# Editing a minibinder against an AsnC family protein

The target is an AsnC family protein from Paenibacillus sp. 1_12.

Target sequence: MEEKGFIEEYRTVVSPQKMGMQSTAYVLFRTRNCHAFLDFCRSSPEVVECYRISGEHNYLLKILTSSTHGLEKFENKCDQYGTYTTLIVMSSPIEHKNLIQEINRLA

Starting binder sequence: NDAFFVIPEGGSYERVLRILYSLIAEAEQIIKNLPDDSPRSRKMRKKLEKHIPIIKKAIREIKKEMNQ

Predicted structure:
Amino acid sequence: MEEKGFIEEYRTVVSPQKMGMQSTAYVLFRTRNCHAFLDFCRSSPEVVECYRISGEHNYLLKILTSSTHGLEKFENKCDQYGTYTTLIVMSSPIEHKNLIQEINRLA
Amino acid sequence: NDAFFVIPEGGSYERVLRILYSLIAEAEQIIKNLPDDSPRSRKMRKKLEKHIPIIKKAIREIKKEMNQ
């Protein structure tokens, strides 16, 4: 059974709030039930990218959440599917300033 | 329709490696800029120092698969 179809189809959910208010995280995930895990990812609005990888972990996820509380709630749902390490991406002040300038220019 | 497809073979290795390398670089930059004595800084440093080896191992495992 190939898993390409599940990984290749993905829905992007974009918040209408201010850009730069979202928290980005990556998750290195190990699951023994790929079908159930991928179904969970496809139904989860937090999951914006999912990559099949090799080694100890079999998936890399990109997660967008509105807060650290939202990330914690997502992680609690992940516990039933396997083990994982969450890698948080922090915005730089320069990147935040550049984003605000671009939004103002488009307005 | 906002559907996005993530390719699980060939092409995704390069993108995944770029992501993982950028996460290491970001972690190293954060560690470099942390204040030395803050309790929050010590917790963040310890967390990032734990993550870097995990990311490096993942990179090695992916590169091993690419070379087979």

All structures and binding outcomes here come from prediction, and none has been measured.

## Round 1

What happens with E9P in the binder's N-terminal loop and H51T in helix 2?

Result: Predicted affinity is about level, and the starting design remains the incumbent. The binder shifts, and Pro9 meets the target's Arg52, whereas Glu9 has no steady partner. Thr51 rests against the target's Leu87 just as His51 does, suggesting that this contact does not need a ring.

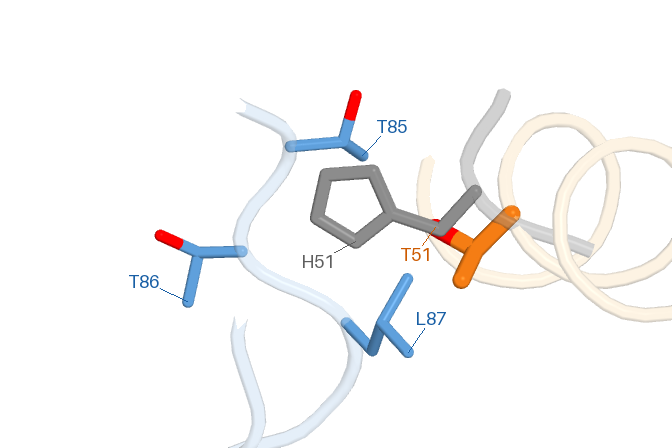
H51T beside the target's Thr85, Thr86 and Leu87, with the old side chain gray, the new one orange and target residues blue. The close-ups each come from a single predicted structure, whose polar contacts are dashed; the discussion ignores those that don't recur across predictions.

## Round 2

How does the binder fare with E26D in helix 1 and K57L in helix 2?

Result: Predicted affinity falls sharply, and no reliable bound structure emerges. In the incumbent, Glu26 hydrogen-bonds to the backbone of the target's Met90, and Lys57 forms a salt bridge with the target's Glu56. Aspartate has less reach and leucine has no charge, so either edit could remove a polar anchor.

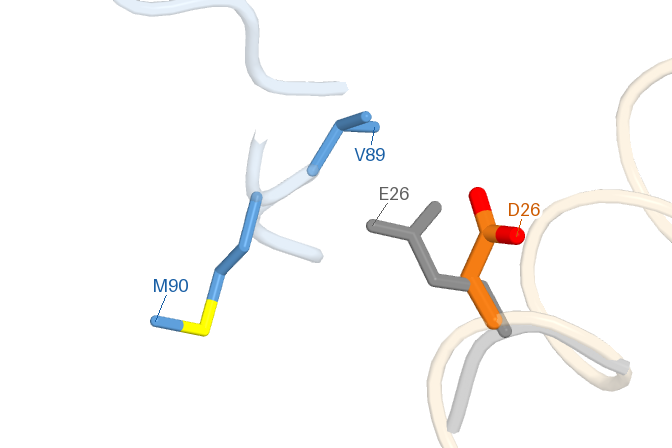
E26D laid onto the incumbent's pose, near the target's Val89 and Met90.

## Round 3

What follows from I19Y and L23I, a turn apart in helix 1?

Result: There is a large fall in predicted affinity, with no dependable placement of the binder. The incumbent's Ile19 sits against the target's Tyr26, Tyr51 and Leu60, while its Leu23 meets the target's Tyr26 and Leu87. Tyrosine adds bulk and isoleucine moves a branch toward the backbone; either may spoil the fit on this hydrophobic patch.

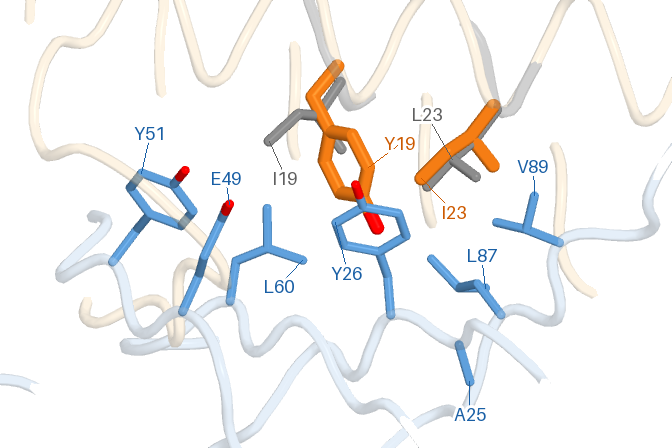
I19Y and L23I laid onto the incumbent's pose, with target residues including Tyr26, Tyr51, Leu60 and Leu87.

## Round 4

What is the effect of F5I in the loop together with I62R in helix 2?

Result: Predicted affinity falls steeply, and the binding mode becomes uncertain. The incumbent's Phe5 has no lasting target contact, but its Ile62 lies against the target's Ile53. A long, charged arginine plausibly suits that nonpolar partner poorly, although the loop edit may also contribute.

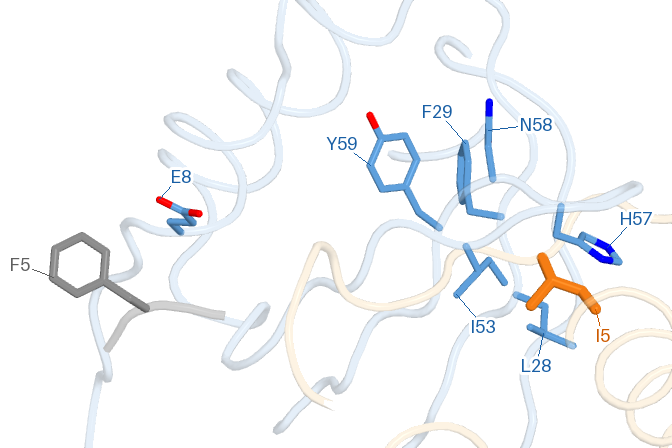
F5I laid onto the incumbent's pose, with target residues including Leu28, Phe29, Ile53 and Tyr59.

## Round 5

What do V6A in the loop, I30V in helix 1 and I54V in helix 2 do together?

Result: Predicted affinity hardly changes, so the incumbent stays. In a shifted pose, Ala6 gives up valine's contacts with the target's Cys50 and Tyr51, and Val30 only grazes the target's Met90. Val54 keeps the contact with the target's Thr85. The binder's Glu26 gains a hydrogen bond to the backbone of the target's Ser91, which may offset the lighter packing.

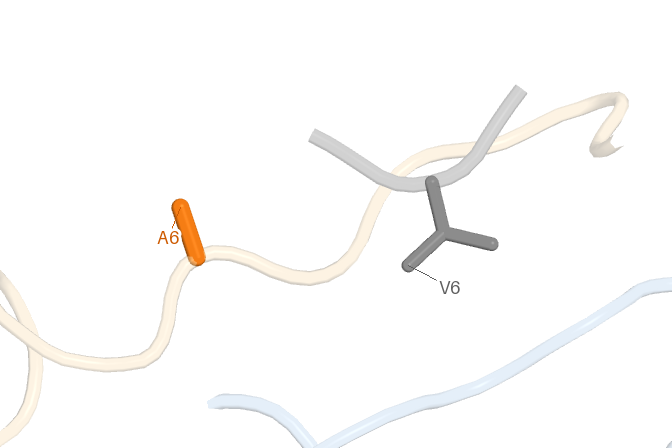
V6A with the old binder laid onto the new pose, where no target residue is close enough to be drawn.

## Round 6

How do the loop edits A3G and F5L combine with I19V in helix 1?

Result: Predicted affinity falls. The binder moves, and two loop positions that lack steady partners in the incumbent make faint contacts: Gly3 with the target's Tyr10, and Leu5 with its Tyr10 and Cys50. Val19 keeps the target's Tyr26 but loses Tyr51 and Leu60. One carbon shorter than isoleucine, valine may be too small to span the patch.

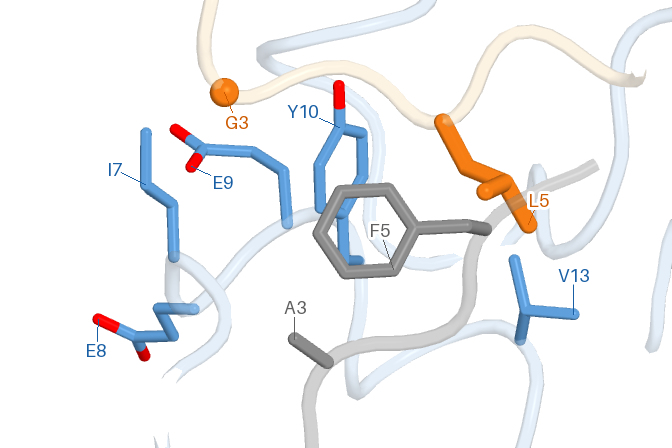
F5L and A3G near the target's Ile7, Glu8, Glu9, Tyr10 and Val13.

## Round 7

What happens when A3S in the loop accompanies K57I in helix 2?

Result: The fall in predicted affinity is large. Neither alanine nor serine at binder position 3 holds a target contact, while Ile57 loses lysine's salt bridge to the target's Glu56. The pose shifts, and the binder's Glu61 no longer crowds that same negative charge. Any such relief appears insufficient, and the lost bridge is the likelier cause of the fall.

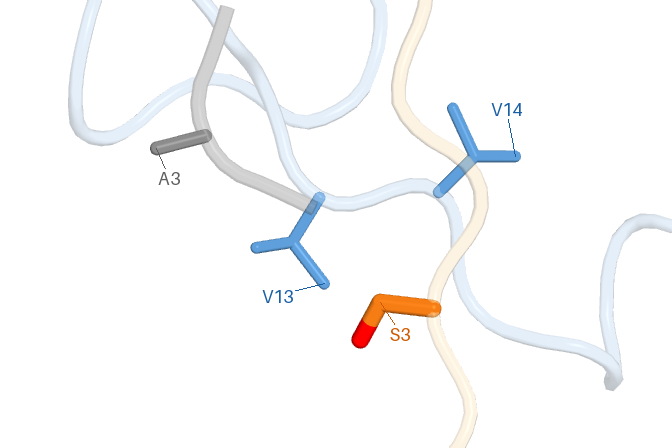
A3S with the old binder laid onto the new pose, near the target's Val13 and Val14.

## Round 8

What comes of F4D in the loop and L23A in helix 1?

Result: This pair makes predicted affinity fall. Asp4 loses phenylalanine's slight contact with the target's Val48 and Glu49, and Ala23 keeps the target's Leu87 but no longer reaches Tyr26. As the pose shifts, the binder's Phe5 and His51 pick up the target's Val47 and Thr85, respectively. These gains apparently do not repay the loss of hydrophobic bulk.

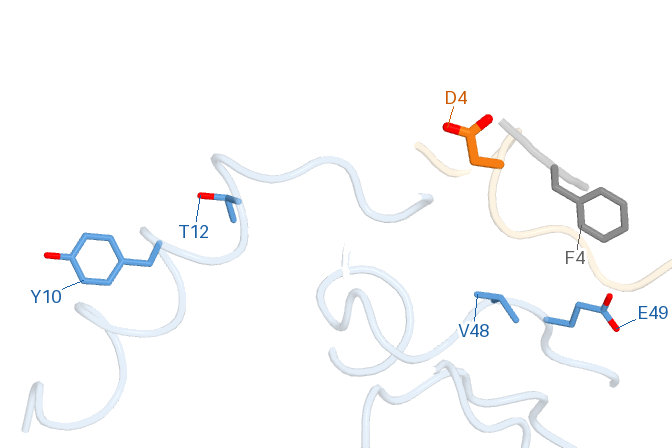
F4D near the target's Tyr10, Thr12, Val48 and Glu49.

## Round 9

How does the binder respond to L23H in helix 1 and I62V in helix 2?

Result: Predicted affinity falls a long way, leaving no trustworthy pose. Histidine puts a polar ring where the incumbent's Leu23 meets the target's Tyr26 and Leu87, and valine shortens the side chain facing the target's Ile53. Both could weaken nonpolar packing, and this round cannot separate them.

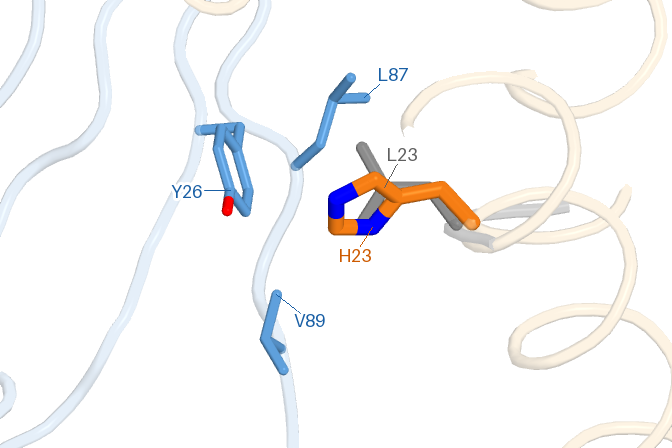
L23H laid onto the incumbent's pose, near the target's Tyr26, Leu87 and Val89.

## Round 10

What if I62V is paired instead with E9K in the loop?

Result: Predicted affinity falls here too, though less steeply. Unlike Glu9, Lys9 lies against the target's Arg52 and Ile53. Val62 still touches the target's Ile53, but the pose shifts and the binder's Leu20 loses the target's Leu60, which may explain the cost. Since a pose survives with Val62, the collapse in round 9 probably owes much to His23.

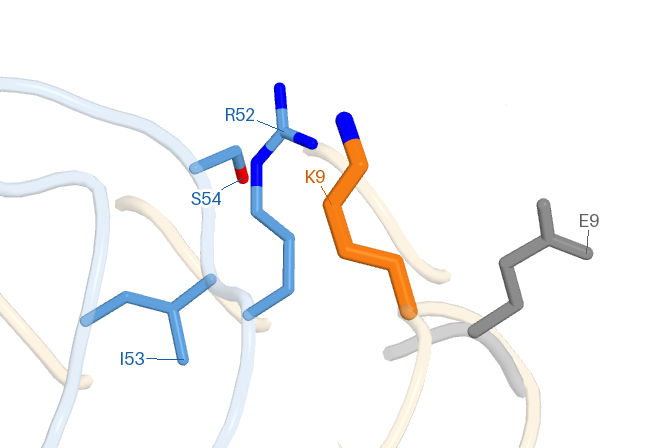
E9K with the old binder laid onto the new pose, near the target's Arg52, Ile53 and Ser54.

## Round 11

What do L23M in helix 1 and K57P in helix 2 bring about?

Result: Predicted affinity falls heavily, and the complex cannot be modelled with confidence. Methionine stays hydrophobic but changes the shape offered to the target's Tyr26 and Leu87. Proline cannot form the salt bridge to the target's Glu56 and tends to break helices, so this round says little about methionine alone.

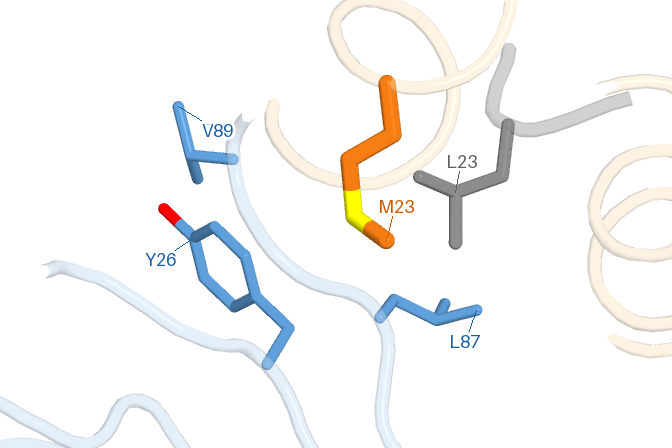
L23M near the target's Tyr26, Leu87 and Val89.

## Round 12

What is the outcome of I19S in helix 1 with E61A and E65R in helix 2?

Result: Predicted affinity falls sharply, without a credible bound pose. Small, polar serine is unlikely to fill Ile19's place against the target's Tyr26, Tyr51 and Leu60. Ala61 lacks the carboxylate that hydrogen-bonds to the backbone of the target's Glu56, and Arg65 reverses the charge beside the target's Ser54. Any of these could contribute.

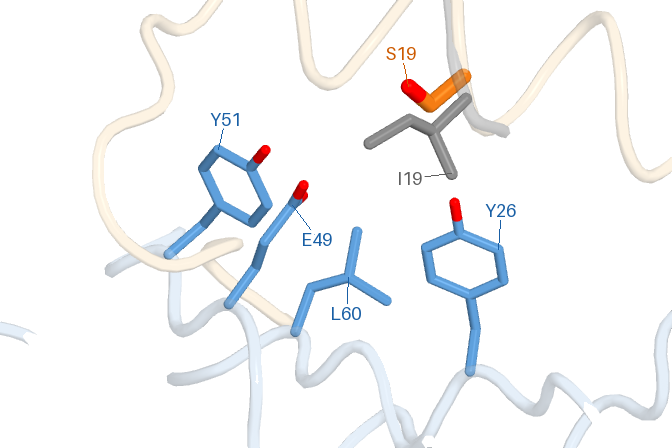
I19S laid onto the incumbent's pose, near the target's Tyr26, Glu49, Tyr51 and Leu60.

## Round 13

What happens with K43R, I55M and E61D, all in helix 2?

Result: Predicted affinity rises, and this design becomes the incumbent, carrying all three edits forward. Asp61 keeps glutamate's contact with the target's Gly55 and its hydrogen bond to the Glu56 backbone, but no longer brings like charges close together. Met55 takes over isoleucine's contact with the target's Leu87, and Arg43 brushes the target's Ala107, where lysine has no steady partner.

In the shifted pose, the binder's Met44 gains the target's Ile103, while its Leu20 loses the target's Leu60, so that contact seems dispensable after all. Reduced repulsion is a plausible benefit, but no edit is isolated.

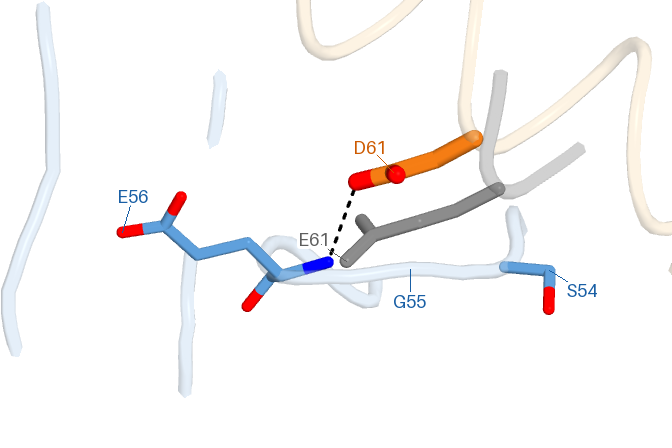
E61D beside the target's Ser54, Gly55 and Glu56.

## Round 14

How do I7A in the loop and E26D in helix 1 affect the new incumbent?

Result: Predicted affinity holds about steady, and the edits are not kept. Ile7 makes backbone hydrogen bonds with the target's Cys50 and Arg52 and touches its Tyr51, whereas Ala7 only skims Cys50. Asp26 trades packing against the target's Met90 for a faint touch on Ser91. Perhaps in compensation, the binder's Phe5 forms a backbone hydrogen bond with the target's Cys50, and its Ile54 meets the target's Thr85. Tolerance of Asp26 here hints that K57L matters more in round 2, though the incumbents differ.

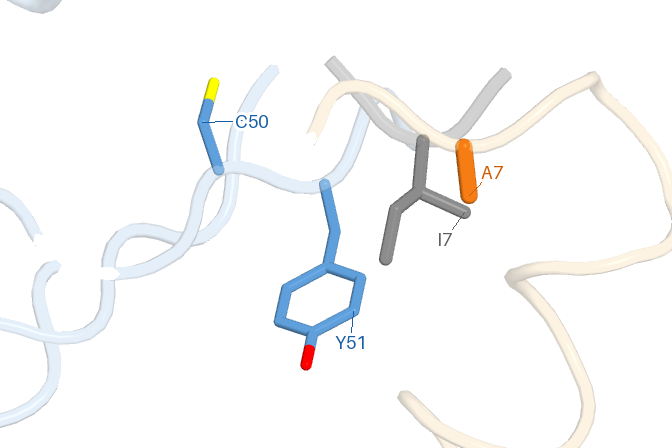
I7A near the target's Cys50 and Tyr51.

## Round 15

What follows from V6F in the loop, I30F in helix 1 and R40F in helix 2?

Result: Little changes in predicted affinity, and the incumbent stands. Phe30 still meets the target's Met90, but Phe6 loses valine's contacts with the target's Leu38 and Cys50. Phe40 loses arginine's packing against the target's Asn104 and Ala107, along with a hydrogen bond to the Asn104 backbone. The pose shifts, and the binder's Met44 leaves the target's Ile103. The contacts do not explain why so many losses cost so little.

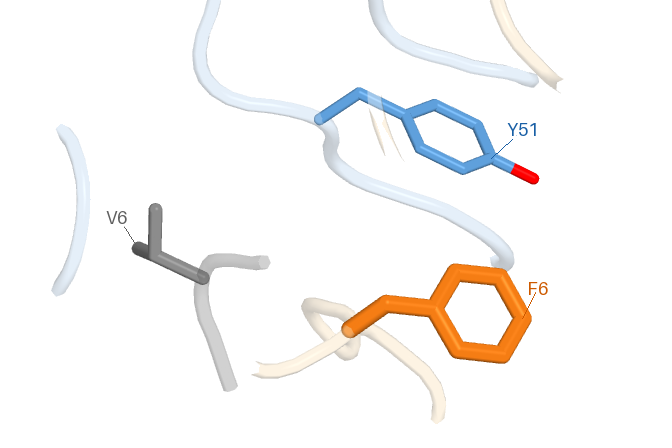
V6F with the old binder laid onto the new pose, near the target's Tyr51.

## Round 16

What is the effect of R15N and L23Y, both in helix 1?

Result: A steep fall in predicted affinity leaves the binder without a reliable pose. The incumbent's Arg15 forms a salt bridge with the target's Glu49 and both hydrogen-bonds to and lies against its Tyr51. Short, neutral asparagine is unlikely to do all this. Tyr23 may also be too bulky for leucine's place among the target's Tyr26, Leu87 and Val89.

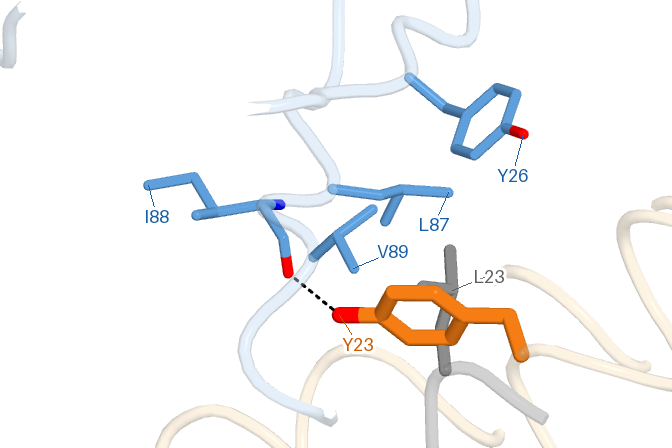
L23Y near the target's Tyr26, Leu87, Ile88 and Val89.

## Round 17

How does the binder fare with V6G in the loop and H51D in helix 2?

Result: Predicted affinity rises, and both edits pass into a new incumbent. Gly6 gives up valine's contacts with the target's Leu38 and Cys50 and only grazes the target's Phe6. Asp51 keeps histidine's contact with the target's Leu87 but loses Thr85. The binder shifts, and its Lys47 gains a hydrogen bond to the backbone of the target's Thr86. Since both edited positions lose packing, the benefit may come from this repositioning, though neither edit can be credited alone.

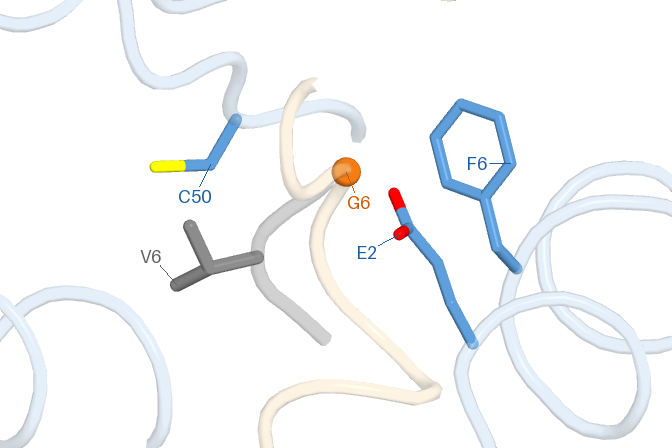
V6G with the old binder laid onto the new pose, near the target's Glu2, Phe6 and Cys50.

## What the target wants from a binder

The best design is the one from round 17, carrying V6G, K43R, H51D, I55M and E61D. Its interface is confidently modelled, and its predicted affinity is far above that of the start.

Final binder sequence: NDAFFGIPEGGSYERVLRILYSLIAEAEQIIKNLPDDSPRSRRMRKKLEKDIPIMKKAIRDIKKEMNQ

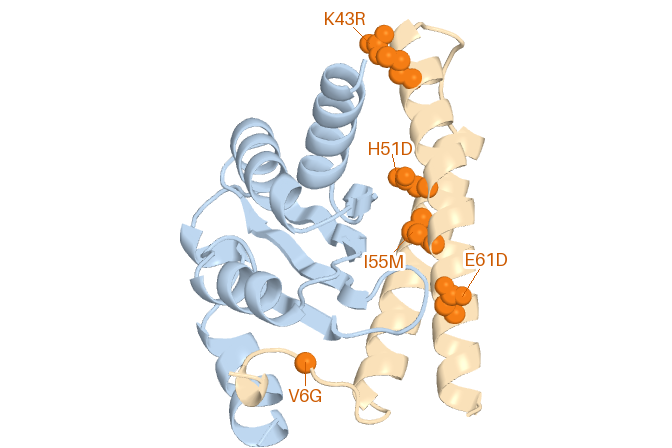
The whole final complex, with the target pale blue, the binder pale orange and side chains that differ from the start as orange spheres.

The predictions favor medium-sized aliphatic side chains on helix 1. The binder's Ile19 covers the target's Tyr26, Tyr51 and Leu60, and its Leu23 covers the target's Tyr26, Leu87 and Val89. Every variant altering either position fares worse, although always with other edits present. Nearby, the binder's Val16 adds nonpolar packing and its Arg15 lies along the target's Tyr51.

On helix 2, they favor Met55 against the target's Leu87, Ala58 against its Leu28 and Ile62 against its Ile53. Polar groups reach the target's backbone, Asp61 at Glu56 and Lys47 at Thr86. The binder's Lys57 also seems worth keeping, since every variant replacing it falls sharply, although its salt bridge is not among the final contacts.

The loop appears more adaptable, ending with the binder's Phe5 against the target's Cys41, Arg42, Val47 and Cys50. Binder positions 6, 30 and 51 each accept several side chains. The predictions argue against shrinking, enlarging or adding polarity to binder positions 19 and 23, against shortening or charging position 62 and, more tentatively, against crowding the target's Glu56 with negative charge.